Substitutions in a nanobody against a gelsolin-like protein

The target is a gelsolin-like domain-containing protein from a Thorarchaeota archaeon.

Target sequence: MGGEYYTDNITIHRRAITFKGRMTMVHGYEMLDDGSSREVNIGPEALESDKVYCVIDKDGKNVFLWHGKEAGVRRKFVGARNAASIRAEQGMDFRVRPVDQGHEPQSFLKAIAADTT

Starting nanobody, numbered sequentially along the chain: QVQLVESGGGLVQAGGSLRLSCAASGRSISDYFVGWFRQAPGKEREFVAAIFVSVGTTYYADSVKGRFTISRDNAKNTVYLQMNSLKPEDTAVYYCAAVRAASATDLYGGYDYWGQGTQVTVSS

In silico complex, binder last:
């Protein structure tokens, strides 16, 4: 579930995450500079060079921490902290695995390809 | 509990190099951010570099980028700071510090465990 927040310009009270009952399945999280994250559809063409994403691979017991090659230090820190928190929630038999843009292992590619179910 | 012991400090000429070690005991630091901080006499302690040990992601203060490299050796439960191109301004007591990564809220502070420090003196 998303958190509530206030902005001076536009108030967005909730993130609508209805993926269990919808055709769109979201298994990835984009890391934002303010420390929060948002659920996103993850595929090879959706990964942007200035972004950081976390992807949960339950079958392989991985939390992938994908770094875009142009990602700033704040997004990389937010990603690392959030990946550690996700691991704690999933179970300590999970591993946080860094993945650099352009050097994606097959296990990562399989995890983001399987999101369509 | 985590205990941290720094070593590798000393006197070195400007332009020289030193490698600091932060040896951890009590438990594995793989789930931790480990950082290096320094404090010169009369100045506040300042952030130097940090690493998320299990992942290997590194972070540096602008003043040391390109000159210092933080690294780890998981088998030895140890974090290193390789300091190259040293300047007199790098003279300080260097401390290592650790915080559980899942609990970290600030890269530059909020560390729970601290070593006693090792002196680095850079002569001109």
């Amino acid at each position: 579930m998303g958190g509530e927040y206030y902005t001076d310009n536009i108030t967005i009270h909730r993130r609508a995450i209805t993926f269990k009952g919808r055709m769109t399945m979201v298994h990835g999280y984009e890391m934002l500079d303010d420390g929060s994250s948002r659920e996103v559809n993850i595929g090879p063409e959706a990964l942007e060079s200035d972004k950081v994403y976390c992807v949960i691979d339950k079958d392989g017991k991985n939390v992938f921490l994908w770094h875009g090659k142009e990602a700033g230090v704040r997004r990389k820190f937010v990603g690392a902290r959030n990946a550690a928190s996700i691991r704690a929630e999933q179970g300590m038999d999970f591993r946080v695995r860094p993945v650099d843009q352009g050097h994606e292992p097959q296990s990562f590619l399989k995890a983001i390809a399987a999101d369509t179910t | 509990q985590v205990q941290l012991v720094e070593s590798g400090g000393g006197l070195v000429q400007a332009g020289g190099s030193l490698r600091l070690s932060c040896a951890a005991s009590g438990r594995s630091i793989s789930d931790y951010f480990v950082g290096w901080f320094r404090q010169a006499p009369g100045k506040e302690r300042e952030f130097v570099a940090a690493i998320f040990v299990s992942v290997g992601t590194t972070y540096y203060a602008d003043s040391v980028k390109g000159r210092f490299t933080i690294s780890r050796d998981n088998a030895k439960n140890t974090v290193y700071l390789q300091m190259n191109s040293l300047k007199p301004e790098d003279t300080a007591v260097y401390y290592c510090a650790a915080v559980r990564a899942a609990s970290a809220t600030d890269l530059y502070g909020g560390y729970d465990y601290w070593g006693q420090g090792t002196q680095v003196t850079v002569s001109s």

All structures and shifts in binding described here come from computation, and none has been checked by experiment.

The F33Y/D106L mutant's predicted grip on the target is far looser than the starting design's. Binder F33 in CDR1 originally rests against target F77 and A80, while D106 in CDR3 only grazes F77. The mutant cannot be placed reliably, so there are no new contacts to read. Burying a hydroxyl or losing the aspartate's charge could each be responsible. The starting design remains the current lead.

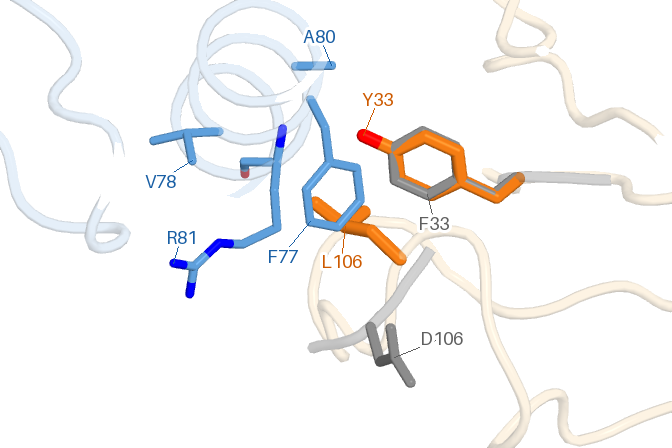
F33Y/D106L laid onto the earlier design's pose near target F77, A80 and R81, with old side chains gray, new ones orange and target residues blue. Only one of the repeated predictions is pictured each time, with dashes for its possible hydrogen bonds; the text counts only contacts that most of the models share.

Where Y59M/A102R is made, predicted affinity is roughly preserved. In CDR2, methionine keeps the tyrosine's contacts with target K76 and F77 and adds V73. In CDR3, arginine keeps target A84 and reaches A88, and binder T57 now meets target H67. Both positions appear to accommodate long, flexible side chains, but the extra contact brings no net gain, and neither substitution is kept.

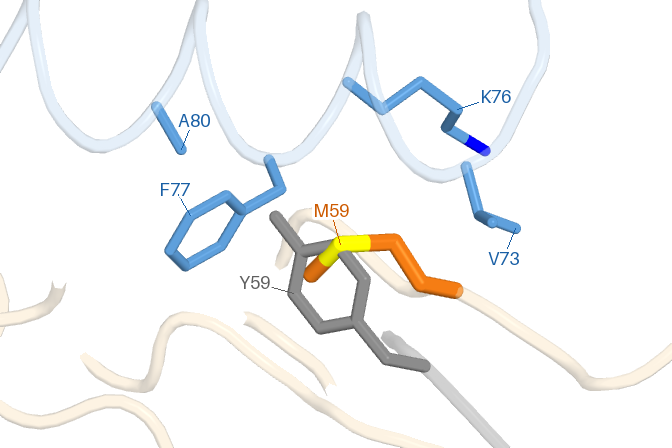
Y59M beside target V73, K76, F77 and A80.

Per the model, Y59W/T105N probably boosts affinity. Tryptophan retains target K76 and F77, extends to V73 and forms a hydrogen bond with the V73 backbone. A broad ring carrying a hydrogen-bond donor plausibly suits this stretch of helix. Binder N105 only skims target R74, F77 and R81, where threonine skimmed F77, and binder A102 gains target S85. The credit belongs to the pair, and this mutant becomes the current lead.

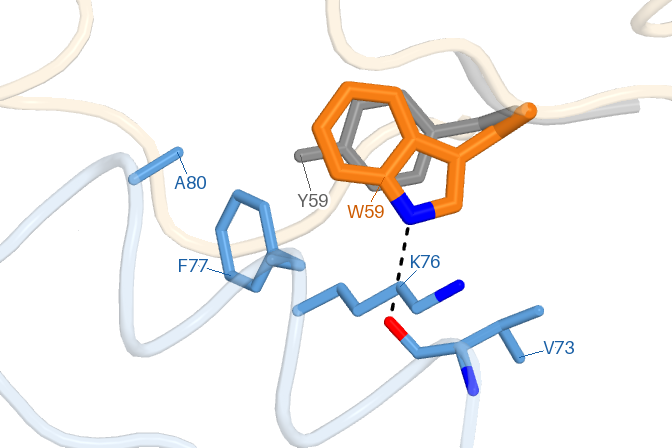
Y59W with target V73, K76, F77 and A80.

The S103R/N105T mutant's computed grip is about the same as the current lead's. Neither serine nor arginine at binder position 103 touches the target steadily, and threonine at 105 brushes target R74 and F77 much as asparagine does. Giving up N105 at no apparent cost suggests that W59 supplies the earlier gain, although S103R could mask a loss. The current lead stands.

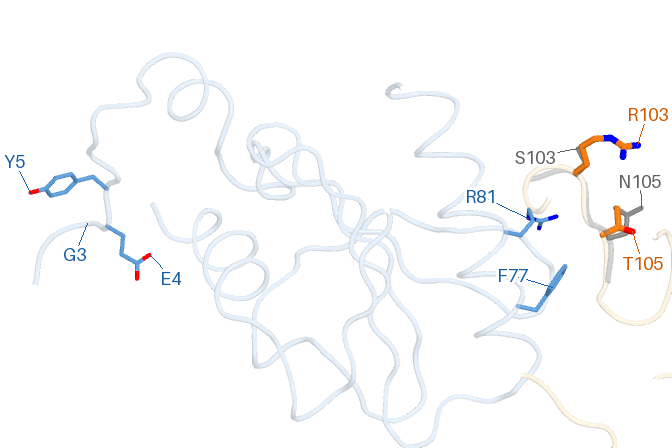
S103R/N105T near target E4, Y5, F77 and R81.

Where W59Y/A102S is made, predicted affinity falls sharply. The current lead's W59 covers target V73, K76 and F77, and its A102 meets A84 and S85, but the mutant has no dependable placement. Tyrosine at 59 is compatible with the starting pose, so that reversal alone seems an incomplete explanation. A polar serine beside target A84 may add to the cost. Both substitutions are dropped.

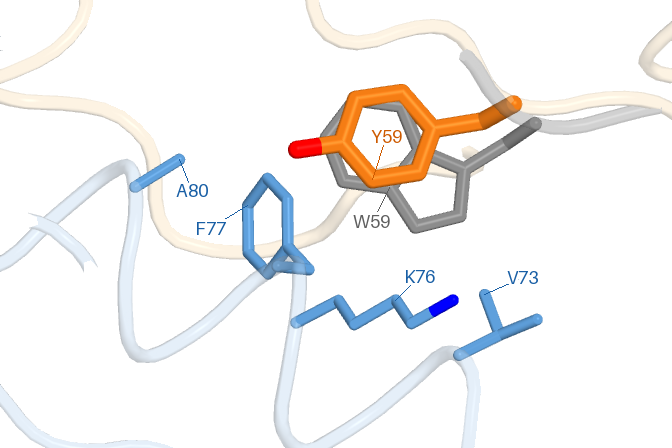
W59Y against target V73, K76, F77 and A80.

Per the model, T57V/A102I likely raises affinity. Valine, like the threonine it replaces, lies against target H67 on a strand, offering a similar shape with a methyl in place of a hydroxyl. Isoleucine keeps target A84 and gives up S85, while binder W59 gains target A80. Both substitutions make existing contacts more hydrophobic, which may explain their joint benefit. This mutant is now the current lead.

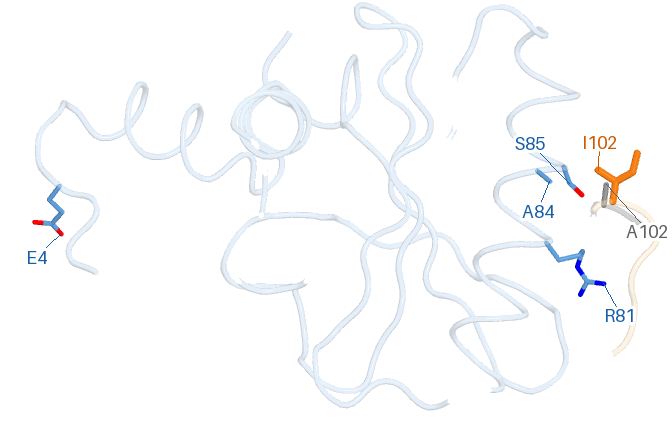
A102I near target R81, A84 and S85.

The N105Y/Y108V mutant's modelled grip is looser than the current lead's. Tyrosine at 105 still only grazes target R74 and F77 and loses asparagine's light touch on R81. Valine at 108 loses the old tyrosine's faint contact with target V73. Such marginal contacts explain little, and an effect on the shape of CDR3 is possible. Neither substitution is kept.

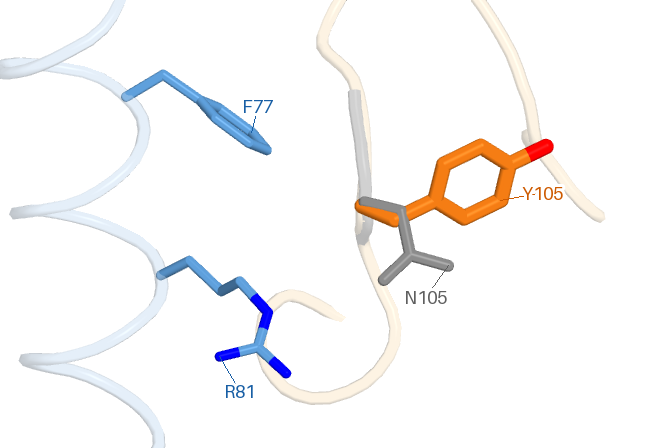
N105Y beside target F77 and R81.

Where D106N/L107I is made, predicted affinity slips. Binder position 106 still brushes target R74 and F77, and position 107 still leans on F77. With the partners unchanged, the cause may be subtler: asparagine removes a negative charge near the positive R74, and isoleucine branches closer to the backbone than leucine, which could alter the fit against the ring. The current lead keeps D106 and L107.

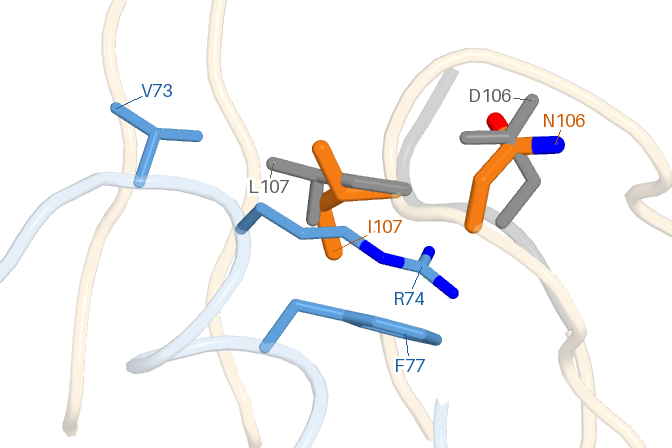
D106N/L107I near target V73, R74 and F77.

Per the model, V57P/I102Q probably lowers affinity a great deal. Proline still meets target H67, but it lacks a backbone NH and may strain CDR2. Glutamine contacts target S85 in place of isoleucine's A84, giving up a hydrophobic pairing. Polarity alone is a doubtful explanation, since arginine at 102 is tolerated in an earlier mutant, where it keeps A84. The pair is discarded.

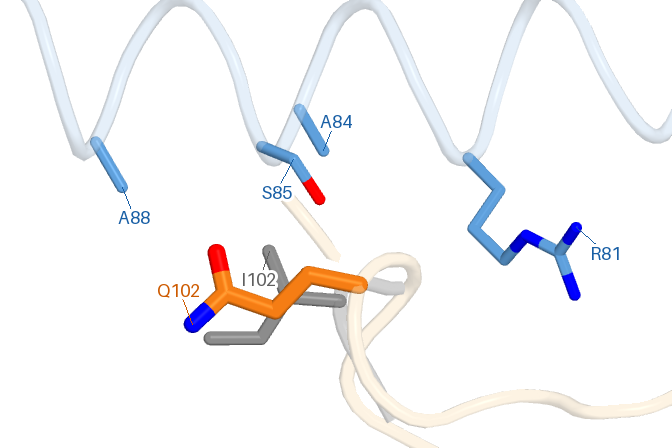
I102Q among target R81, A84, S85 and A88.

The V55I/A104M mutant's predicted grip is much looser than the current lead's. Isoleucine in CDR2 contacts target V96 and P98 just as valine does. Methionine in CDR3 keeps alanine's contact with target F77 and its backbone hydrogen bond to R81. The contacts do not account for the loss, though both side chains grow and either could crowd a snug site. V55 and A104 stay.

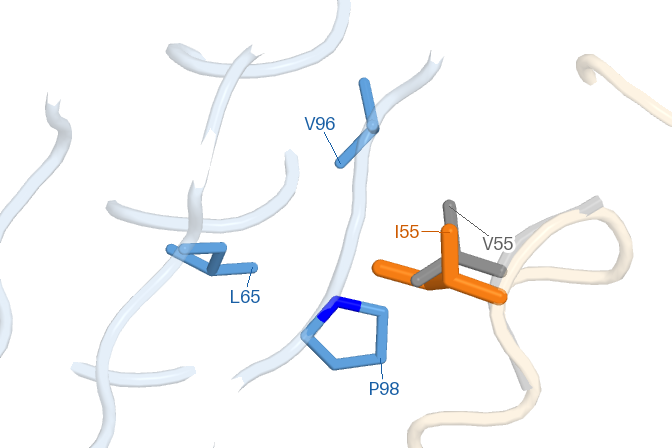
V55I beside target L65, V96 and P98.

Where W59E/N105Y is made, computed affinity drops steeply. Binder W59 spans target V73, K76, F77 and A80, and N105 sits at the fringe, but the mutant finds no trustworthy pose. Since an earlier mutant with N105Y keeps its pose, suspicion falls on glutamate, whose charge is a poor match for a largely nonpolar patch even with K76 nearby. The current lead is unchanged.

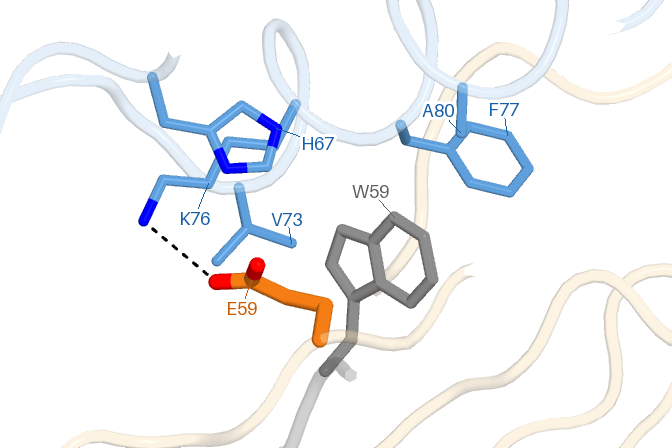
W59E near target V73, K76, F77 and A80.

Per the model, I102A/A104G probably weakens binding. Alanine at 102 touches target S85 instead of A84. Glycine at 104 keeps the backbone hydrogen bond to target R81 but, with no methyl group, loses F77. The likely cost is less nonpolar contact with the helix, perhaps along with a floppier loop. Neither substitution is carried forward.

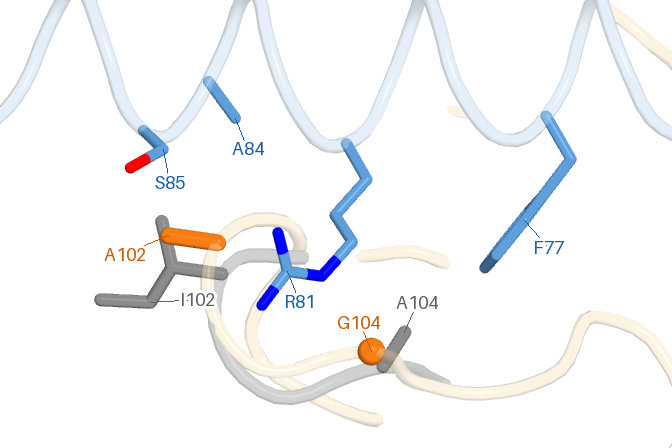
I102A/A104G with target F77, R81, A84 and S85.

The T58D/W59E mutant's modelled grip is far looser than the current lead's. Binder T58 lightly touches target K76, next to W59's broad footprint, and with both replaced by acids the binder cannot be positioned with confidence. Both mutants carrying W59E lose their pose, which strengthens the inference that covering this patch matters more than offering K76 an opposite charge. The pair is set aside.

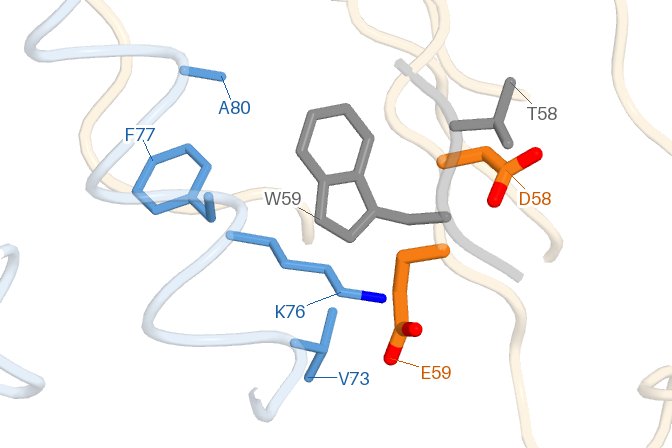
T58D/W59E near target V73, K76, F77 and A80.

Where R100L/S103L is made, predicted affinity climbs. Neither of these CDR3 positions has steady contact with the target before or after, so direct contacts do not explain the gain. The leucines might favor a useful loop shape, or removing R100 might ease repulsion from the target's arginine-bearing helix, but both ideas are speculative. This mutant becomes the current lead.

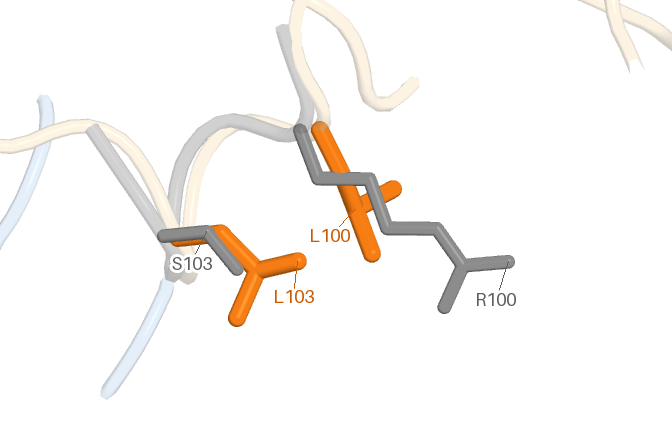
R100L/S103L, with no target residue close enough to be drawn.

Per the model, V55I/L107P probably cuts affinity severely. Isoleucine keeps target V96 but trades P98 for A80. Proline keeps target F77 and adds V73, which binder Y108 now also presses against. Elsewhere, binder D31 in CDR1 loses its salt bridge to target R87, and binder I102 loses target A84. The binder seems to have shifted, and either the extra bulk or the rigid proline could be the cause. Both are dropped.

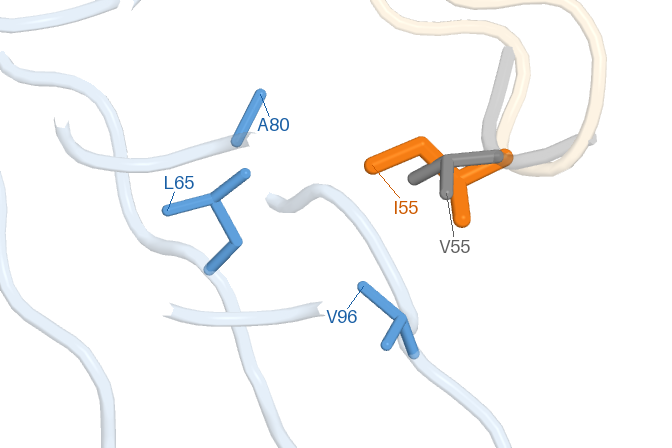
V55I near target L65, A80 and V96, with the old binder laid onto the new pose.

The L107R/Y108H mutant's predicted grip is much looser than the current lead's. Binder L107 rests on target F77 and Y108 grazes V73, whereas the mutant has no reliable placement. Arginine would put a positive charge at a hydrophobic contact near target R74, a plausible cause, though histidine may contribute. Neither substitution is kept.

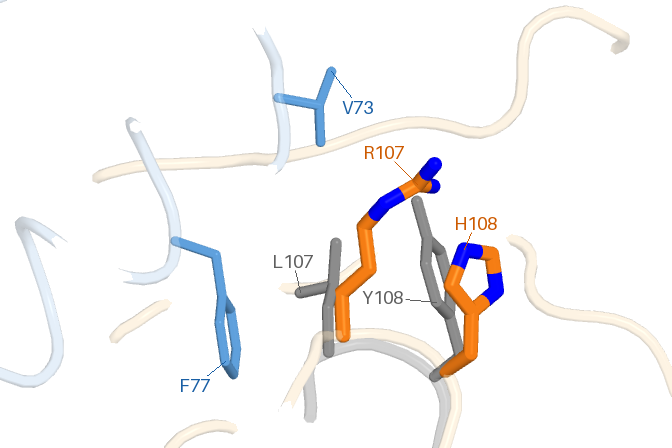
L107R/Y108H beside target V73 and F77.

The best design overall is therefore the current lead, carrying T57V/Y59W/R100L/A102I/S103L/T105N. It is predicted to bind far better than the starting nanobody, and its interface is modelled with confidence.

Final sequence: QVQLVESGGGLVQAGGSLRLSCAASGRSISDYFVGWFRQAPGKEREFVAAIFVSVGVTWYADSVKGRFTISRDNAKNTVYLQMNSLKPEDTAVYYCAAVLAILANDLYGGYDYWGQGTQVTVSS

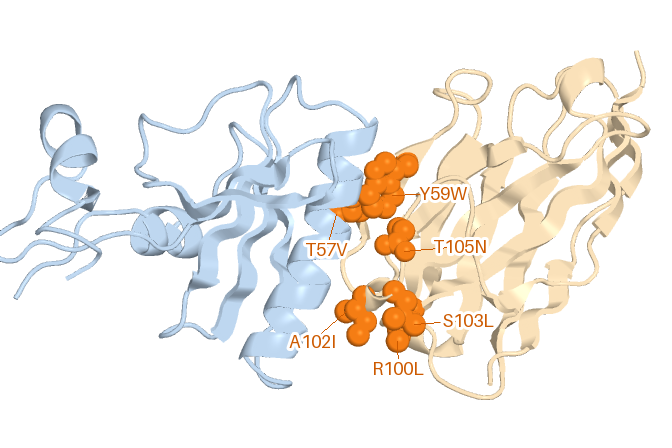
The whole final complex, with the target pale blue, the binder pale orange and side chains that differ from the start as orange spheres.

The predictions favor a binder that covers the target's helix around F77, A80 and A84 with hydrophobic side chains. In the final design, binder F33, W59, A104 and L107 surround target F77, while F52 meets A80 and A84, and I102 also meets A84. Position 59 appears best served by a large aromatic, 102 by a branched hydrophobe, 104 by a small methyl group and 107 by leucine. On the neighboring strands, compact valines fit: binder V55 against target V96 and P98, and V57 against H67 and P98. Polar support comes from binder D31's salt bridge to target R87 and from backbone hydrogen bonds linking binder T58 to target K76 and binder A104 to target R81. Leucines at binder positions 100 and 103 are favored together, for reasons the contacts leave open.

The predictions disfavor mutants with an acid at binder position 59, a larger residue at 55, either methionine or glycine at 104, proline at 57 or 107, or arginine at 107. Mutants replacing F33, D106 or Y108 also fare worse. Every substitution here comes paired with another, so these preferences are inferences about individual positions.